# Varying a nanobody against ribosomal protein eL30

The target is large ribosomal subunit protein eL30 from Desulfurococcaceae.

Target sequence: MSTATVELVKAIQTLGKTGQYKIGFNQSKKLVMLGKAKAAVIAANAPPHVKRDLKYYAKLSNIPVIEFPGTNFELGALIGKPFGVSSMVIIDPGQSNILDLAREVSGNE

Starting nanobody, numbered sequentially along the chain: QLQLVESGGGLVQAGGSMRLSCAASRNIESISVGWHRQAPGKQRELVAKIFLDATYYADSVKGRFTISRDNTKNTVYLQMNSLKVEDTAVYYCAADDFFEFKTYWGQGTQVTVSS

In silico complex, binder last:
Amino acid sequence: MSTATVELVKAIQTLGKTGQYKIGFNQSKKLVMLGKAKAAVIAANAPPHVKRDLKYYAKLSNIPVIEFPGTNFELGALIGKPFGVSSMVIIDPGQSNILDLAREVSGNE
Amino acid sequence: QLQLVESGGGLVQAGGSMRLSCAASRNIESISVGWHRQAPGKQRELVAKIFLDATYYADSVKGRFTISRDNTKNTVYLQMNSLKVEDTAVYYCAADDFFEFKTYWGQGTQVTVSS
Repeated sequence: MSTATVELVKAIQTLGKTGQYKIGFNQSKKLVMLGKAKAAVIAANAPPHVKRDLKYYAKLSNIPVIEFPGTNFELGALIGKPFGVSSMVIIDPGQSNILDLAREVSGNE
Repeated sequence: QLQLVESGGGLVQAGGSMRLSCAASRNIESISVGWHRQAPGKQRELVAKIFLDATYYADSVKGRFTISRDNTKNTVYLQMNSLKVEDTAVYYCAADDFFEFKTYWGQGTQVTVSS
């Protein structure tokens, strides 16, 4: 496992414990469009329309998109949810360095 | 490379219990590991998965099977209770290393449940 990947996993866990986020495509899209999201996170197996639309709206809002390399099962697990999470948005990173990682790895800066 | 070795399969009577082990050749703490099974003439199906503290179970085994892991031994277990003839299958351990975008498979272990 690469160092960057280990850092991303830890950042998502810390976000889940100390930050504020919203999950789900419709809520994520709304918050990005309203300018209330600081970044988006998309699971590798998210439906194509979810990936396309969130990347599009994130570009318009000039926020980064983190393409998480795991599935919705793993992403949900990292933030402590018992269900899959295909997409989410970050409102407050809390103690997480996830926004710094998002800028460095950036698919959408 | 990640190598997976299953053990613990065999013959058991219906209503009985059996524990499968999947030993990994390296640390699996941050890897999603699961058990799949393939009955004769059927497609391979996911039975249970574990990643961090999250678990998943197929409906057909909920309440009867428990997946767990011991990170100090790099081993994942499948405890199978109240076994039914329908549980007869080859059981495969699988690990998803999503950072390499690769699934690793064991060779399988036969579980046969007799009536």

All structures and binding outcomes here are computed predictions, not laboratory measurements.

## Step 1: S32R

Problem: Does S32R, in CDR1, strengthen predicted binding to the target?

Solution: No, predicted binding gets weaker. Neither version settles into a reliable pose, so no contacts explain why arginine fares worse than serine. The starting design remains the incumbent, the best so far.

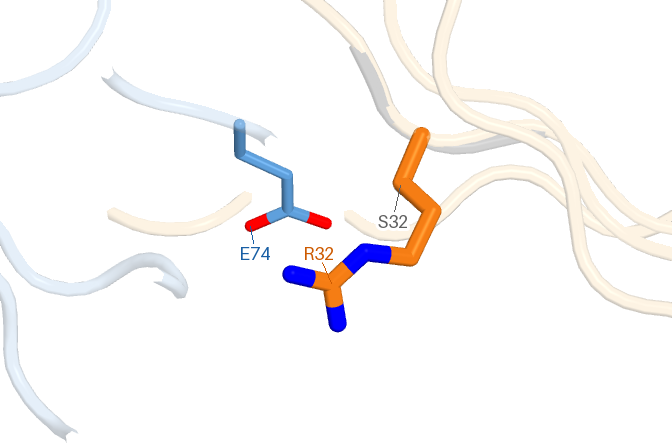
S32R near target E74, with the old binder laid onto the new pose, the old side chain gray, the new one orange and the target residue blue. Each close-up shows one of several predicted models, with close polar atoms joined by dashes; some don't hold up in repeat predictions, and the text doesn't count them.

## Step 2: S30Y

Problem: Is predicted binding worse or better with S30Y, in CDR1?

Solution: Far better. The serine version has no dependable pose, whereas the variant docks with Y30 against target V9. The ring probably covers hydrophobic helix surface that serine is too small to reach. S30Y is carried forward.

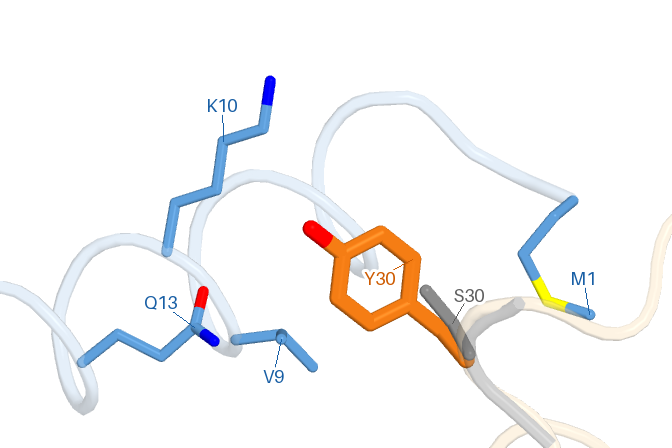
S30Y with target M1, V9, K10 and Q13.

## Step 3: I50M

Problem: True or false: I50M, in CDR2, strengthens modelled binding.

Solution: False; modelled binding is essentially unchanged. Isoleucine only grazes target F73, and the longer, more flexible methionine does no more. The incumbent keeps I50.

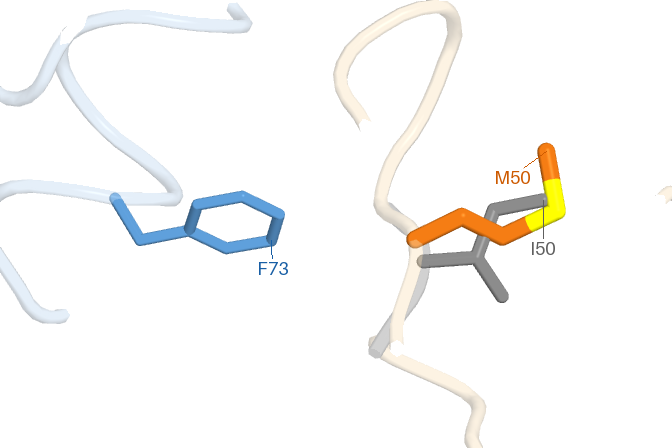
I50M with target F73.

## Step 4: Y56V

Problem: Should I expect Y56V, in CDR2, to leave binding intact, or change it?

Solution: Expect it to stay intact. Tyrosine brushes target F73, while the smaller valine rests against it more fully. That closer contact brings no clear gain, so Y56 stays.

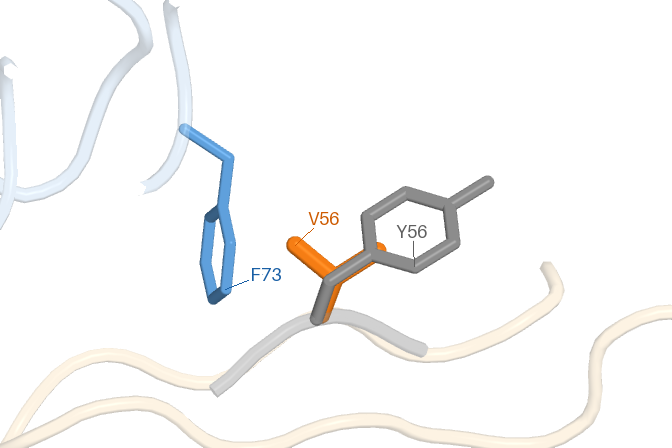
Y56V with target F73.

## Step 5: F51K

Problem: Does F51K, in CDR2, leave predicted affinity intact?

Solution: No, predicted affinity drops sharply. F51 nestles against target F73, E74, A77 and L78, and the lysine variant cannot be placed reliably. This largely nonpolar helical patch seems to need a hydrophobic partner, despite the acidic E74. The incumbent stands.

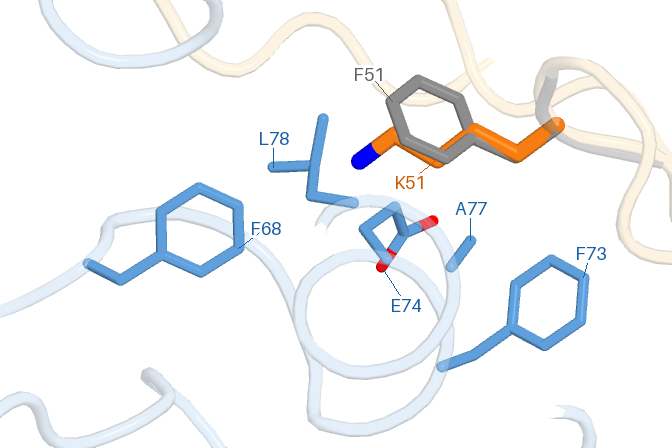
F51K laid onto the earlier design's pose, with target F68, F73, E74, A77 and L78.

## Step 6: S32T

Problem: Is the S32T variant, altered in CDR1, predicted to be the better binder here?

Solution: Yes, predicted better. Serine touches target E74 and hydrogen-bonds to it. Threonine preserves the bond and also meets target F73, plausibly through its extra methyl group. S32T joins S30Y in the incumbent.

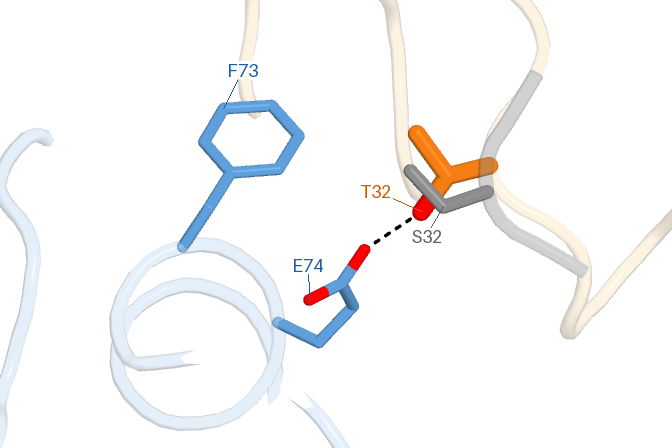
S32T with target F73 and E74.

## Step 7: F51N

Problem: Does F51N, in CDR2, strengthen computed binding?

Solution: No, computed binding gets much weaker. Without the ring that lies against target F73, E74, A77 and L78, no trustworthy pose emerges. Neutral asparagine fails as lysine does, suggesting that losing the large hydrophobic group matters more than charge. F51 stays.

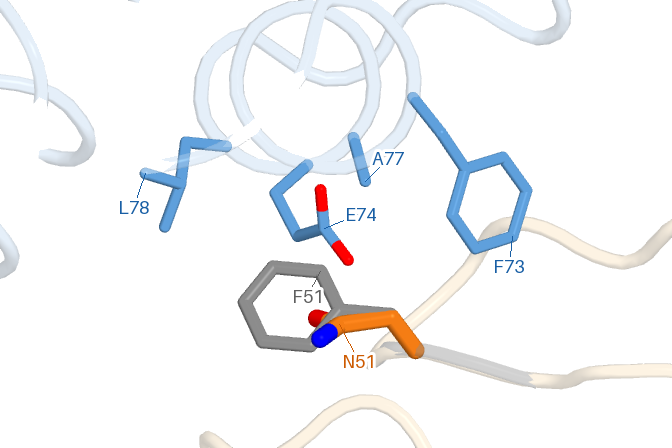
F51N laid onto the earlier design's pose, with target F73, E74, A77 and L78.

## Step 8: F99M

Problem: Is modelled binding worse or better with F99M, in CDR3?

Solution: Better. Phenylalanine contacts target M1, T5, V9 and P69, while methionine concentrates on the helix at T5, V6 and V9. Binder F98 now reaches target V9 too, and binder E100 meets target M1. A flexible side chain may let the whole loop sit more snugly. F99M is carried forward.

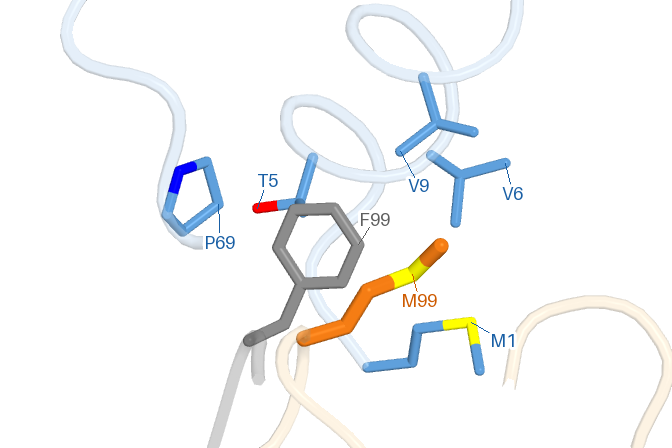
F99M with target M1, T5, V6, V9 and P69.

## Step 9: K49I

Problem: True or false: K49I, in CDR2, strengthens predicted binding.

Solution: False; predicted binding gets weaker. Both side chains lean on target F73, though binder E100 loses touch with target M1. Lysine's long, flexible stem may suit the ring better than branched isoleucine, but the contacts do not settle the cause. K49 stays.

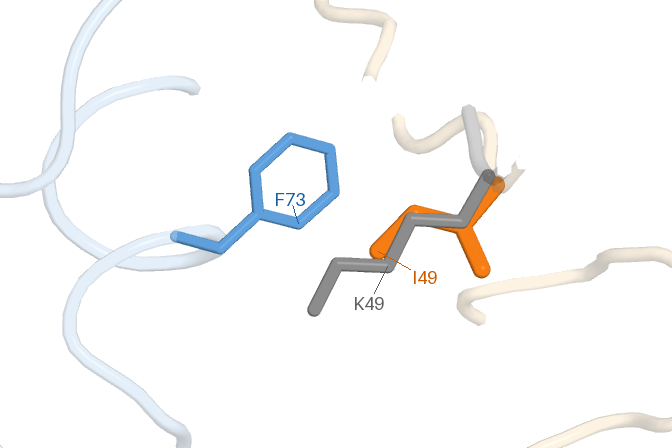
K49I with target F73.

## Step 10: V33M

Problem: Should I expect V33M, in CDR1, to preserve binding, or alter it?

Solution: Expect it to be preserved. Neither residue touches the target consistently. The contact between binder E100 and target M1 disappears here too, at no evident cost, so it probably matters little. The incumbent is unchanged.

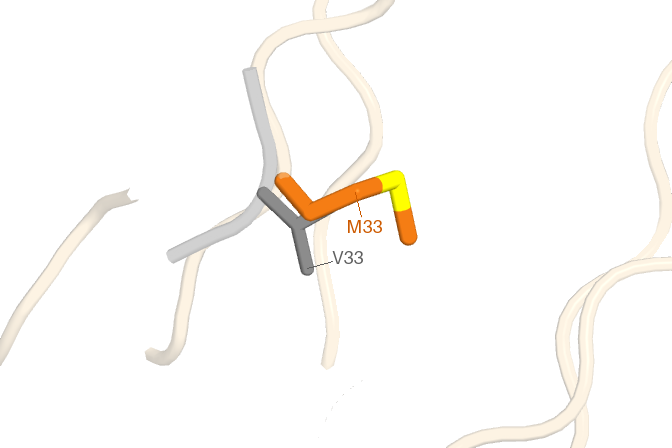
V33M, with no target residue close enough to draw.

## Step 11: D96S

Problem: Does D96S, in CDR3, leave computed affinity intact?

Solution: Yes, computed affinity is intact. Neither aspartate nor serine makes a lasting target contact, which may be why removing the negative charge has so little effect. D96 stays.

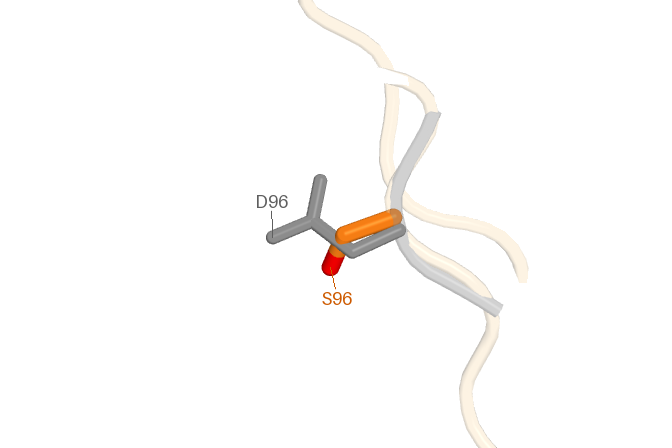
D96S, with no target residue near enough to show.

## Step 12: F101W

Problem: Is the F101W variant, altered in CDR3, predicted to be the better binder?

Solution: No, predicted comparable. Either ring rests on P69 in a target loop, and tryptophan's larger surface finds no additional partner. Binder E100 again parts from target M1. The incumbent keeps F101.

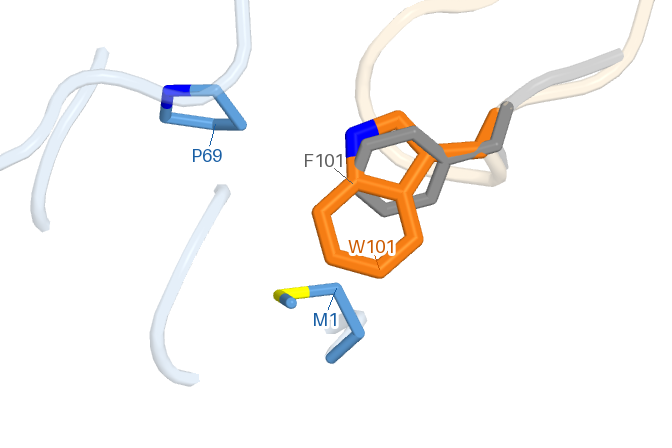
F101W with target M1 and P69.

## Step 13: K102Q

Problem: Does K102Q, in CDR3, strengthen modelled binding?

Solution: No, modelled binding stays about the same. Lysine and glutamine both lack a stable partner on the target, so the positive charge appears dispensable. The change is not adopted.

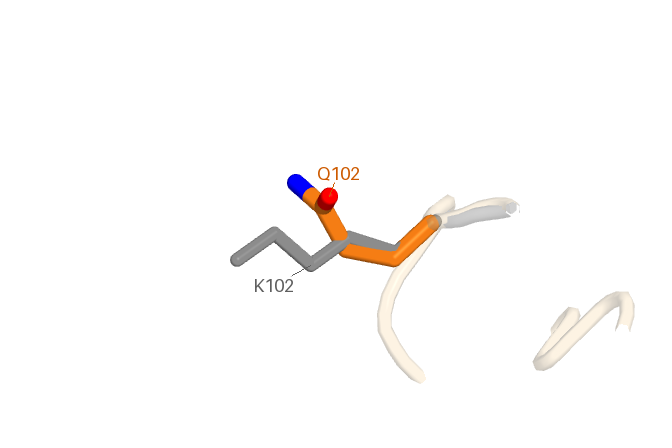
K102Q, with no target residue close enough to draw.

## Step 14: Y30D

Problem: Is predicted binding worse or better with Y30D, in CDR1?

Solution: Far worse. In the incumbent, Y30 lies against target V9 and Q13 and hydrogen-bonds to Q13. Aspartate holds none of these contacts, probably because it is short and its charge is costly to bury against valine. Y30 stays.

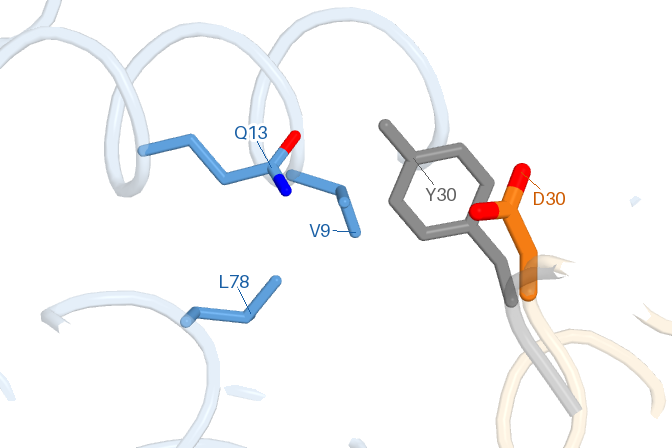
Y30D with target V9, Q13 and L78.

## Step 15: L52N

Problem: True or false: L52N, in CDR2, strengthens computed binding.

Solution: False; computed binding weakens. Leucine fits against target A77 and L78, whereas asparagine only skims them and Q13. Binder Y30 also loses its packing and hydrogen bond with target Q13. Though similar in size to leucine, the amide seems too polar for this patch. L52 stays.

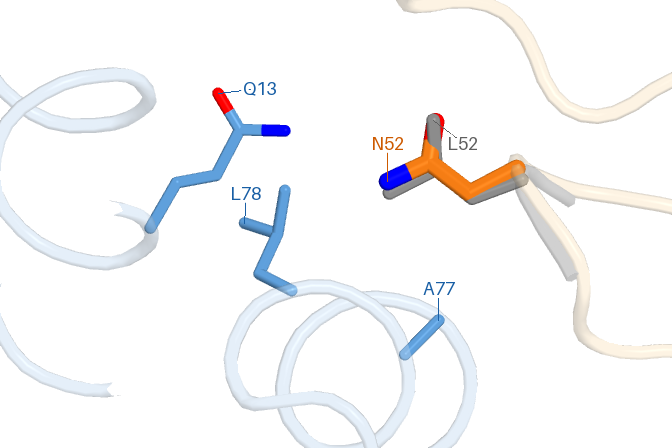
L52N with target Q13, A77 and L78.

## Step 16: T32K

Problem: Should I expect T32K, in CDR1, to leave binding intact, or change it?

Solution: Expect a change for the worse. Threonine touches target F73 and hydrogen-bonds to E74. Lysine contacts both and forms a salt bridge with E74, yet falls behind. Together with the arginine result, this suggests that a compact hydroxyl-bearing residue suits the site better than a long, charged one. T32 stays.

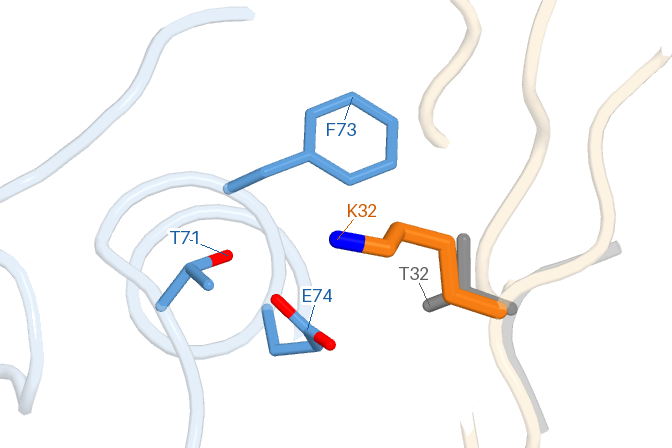
T32K with target T71, F73 and E74.

## Step 17: Y56I

Problem: Does Y56I, in CDR2, leave predicted affinity intact?

Solution: Yes, predicted affinity holds. Like valine, isoleucine turns tyrosine's glancing contact with target F73 into fuller packing without a clear benefit. The incumbent keeps Y56.

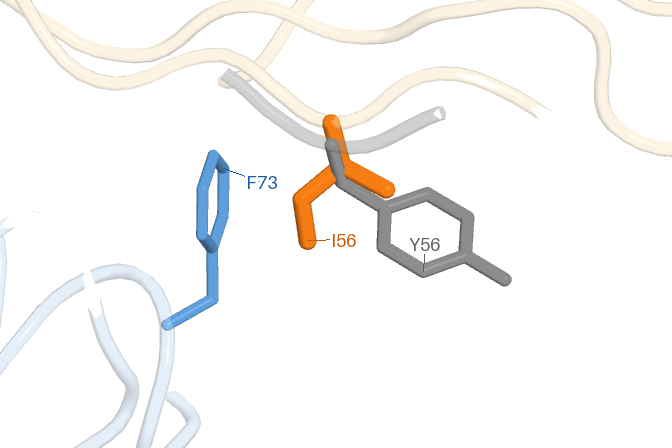
Y56I with target F73.

## Step 18: Y30F

Problem: Is the Y30F variant, altered in CDR1, predicted to be the better binder?

Solution: No, predicted comparable. Phenylalanine still covers target V9 and Q13 but lacks tyrosine's hydrogen bond to Q13. Given how serine and aspartate fare, the ring appears to do most of the work. Y30 is retained.

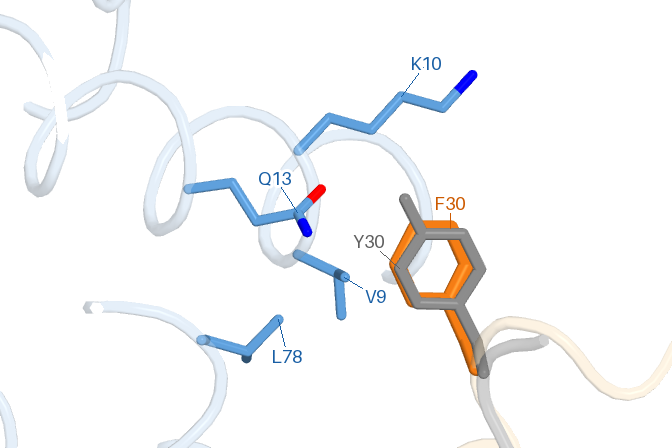
Y30F with target V9, K10, Q13 and L78.

## Step 19: I50V

Problem: Does I50V, in CDR2, strengthen predicted binding?

Solution: No, predicted binding stays about the same. The shorter valine grazes target F73 just as isoleucine and methionine do, suggesting a marginal role at the interface. Binder E100 loses target M1, again without apparent penalty. The incumbent stands.

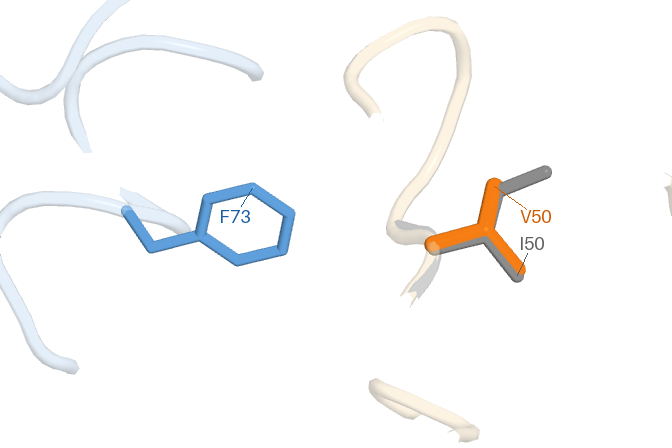
I50V with target F73.

## The final design

The best design overall carries S30Y/S32T/F99M. It is predicted to bind far better than the start, with a confidently modelled interface.

Final sequence: QLQLVESGGGLVQAGGSMRLSCAASRNIEYITVGWHRQAPGKQRELVAKIFLDATYYADSVKGRFTISRDNTKNTVYLQMNSLKVEDTAVYYCAADDFMEFKTYWGQGTQVTVSS

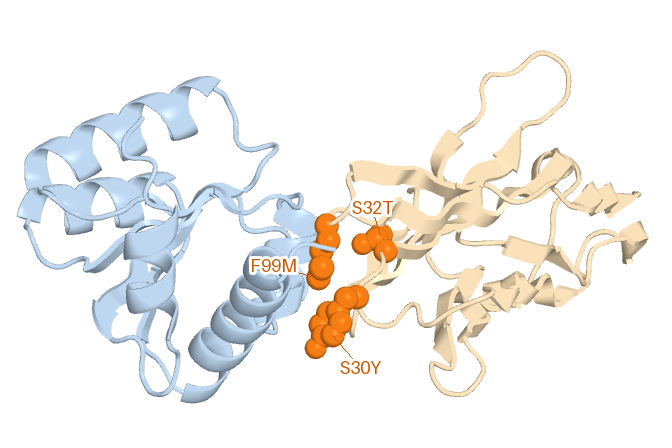
The whole final complex, with the target pale blue, the binder pale orange and side chains that differ from the start as orange spheres.

## What this target wants from a binder

The predictions favor hydrophobic coverage of two helical patches. On the first, an aromatic ring at binder position 30 covers target V9 and Q13, and its hydroxyl is optional. Methionine is preferred to phenylalanine at binder position 99, where it meets target T5, V6 and V9.

On the second patch, formed by target F73, E74, A77 and L78, the predictions favor phenylalanine at binder position 51 and leucine at 52. Threonine at 32 combines packing with a hydrogen bond to target E74, and lysine beats isoleucine at 49. Binder A54 also touches this patch, and binder F98 links both patches with the target loop at F68, P69 and G70, though neither is varied here. Phenylalanine or tryptophan serves at binder position 101, against target P69.

The predictions argue against aspartate or serine at binder position 30, lysine or asparagine at 51, asparagine at 52, and long positive side chains at 32, even when a salt bridge forms. The changes tried at 33, 50, 56, 96 and 102, where the incumbent has little or no target contact, leave predicted binding about the same.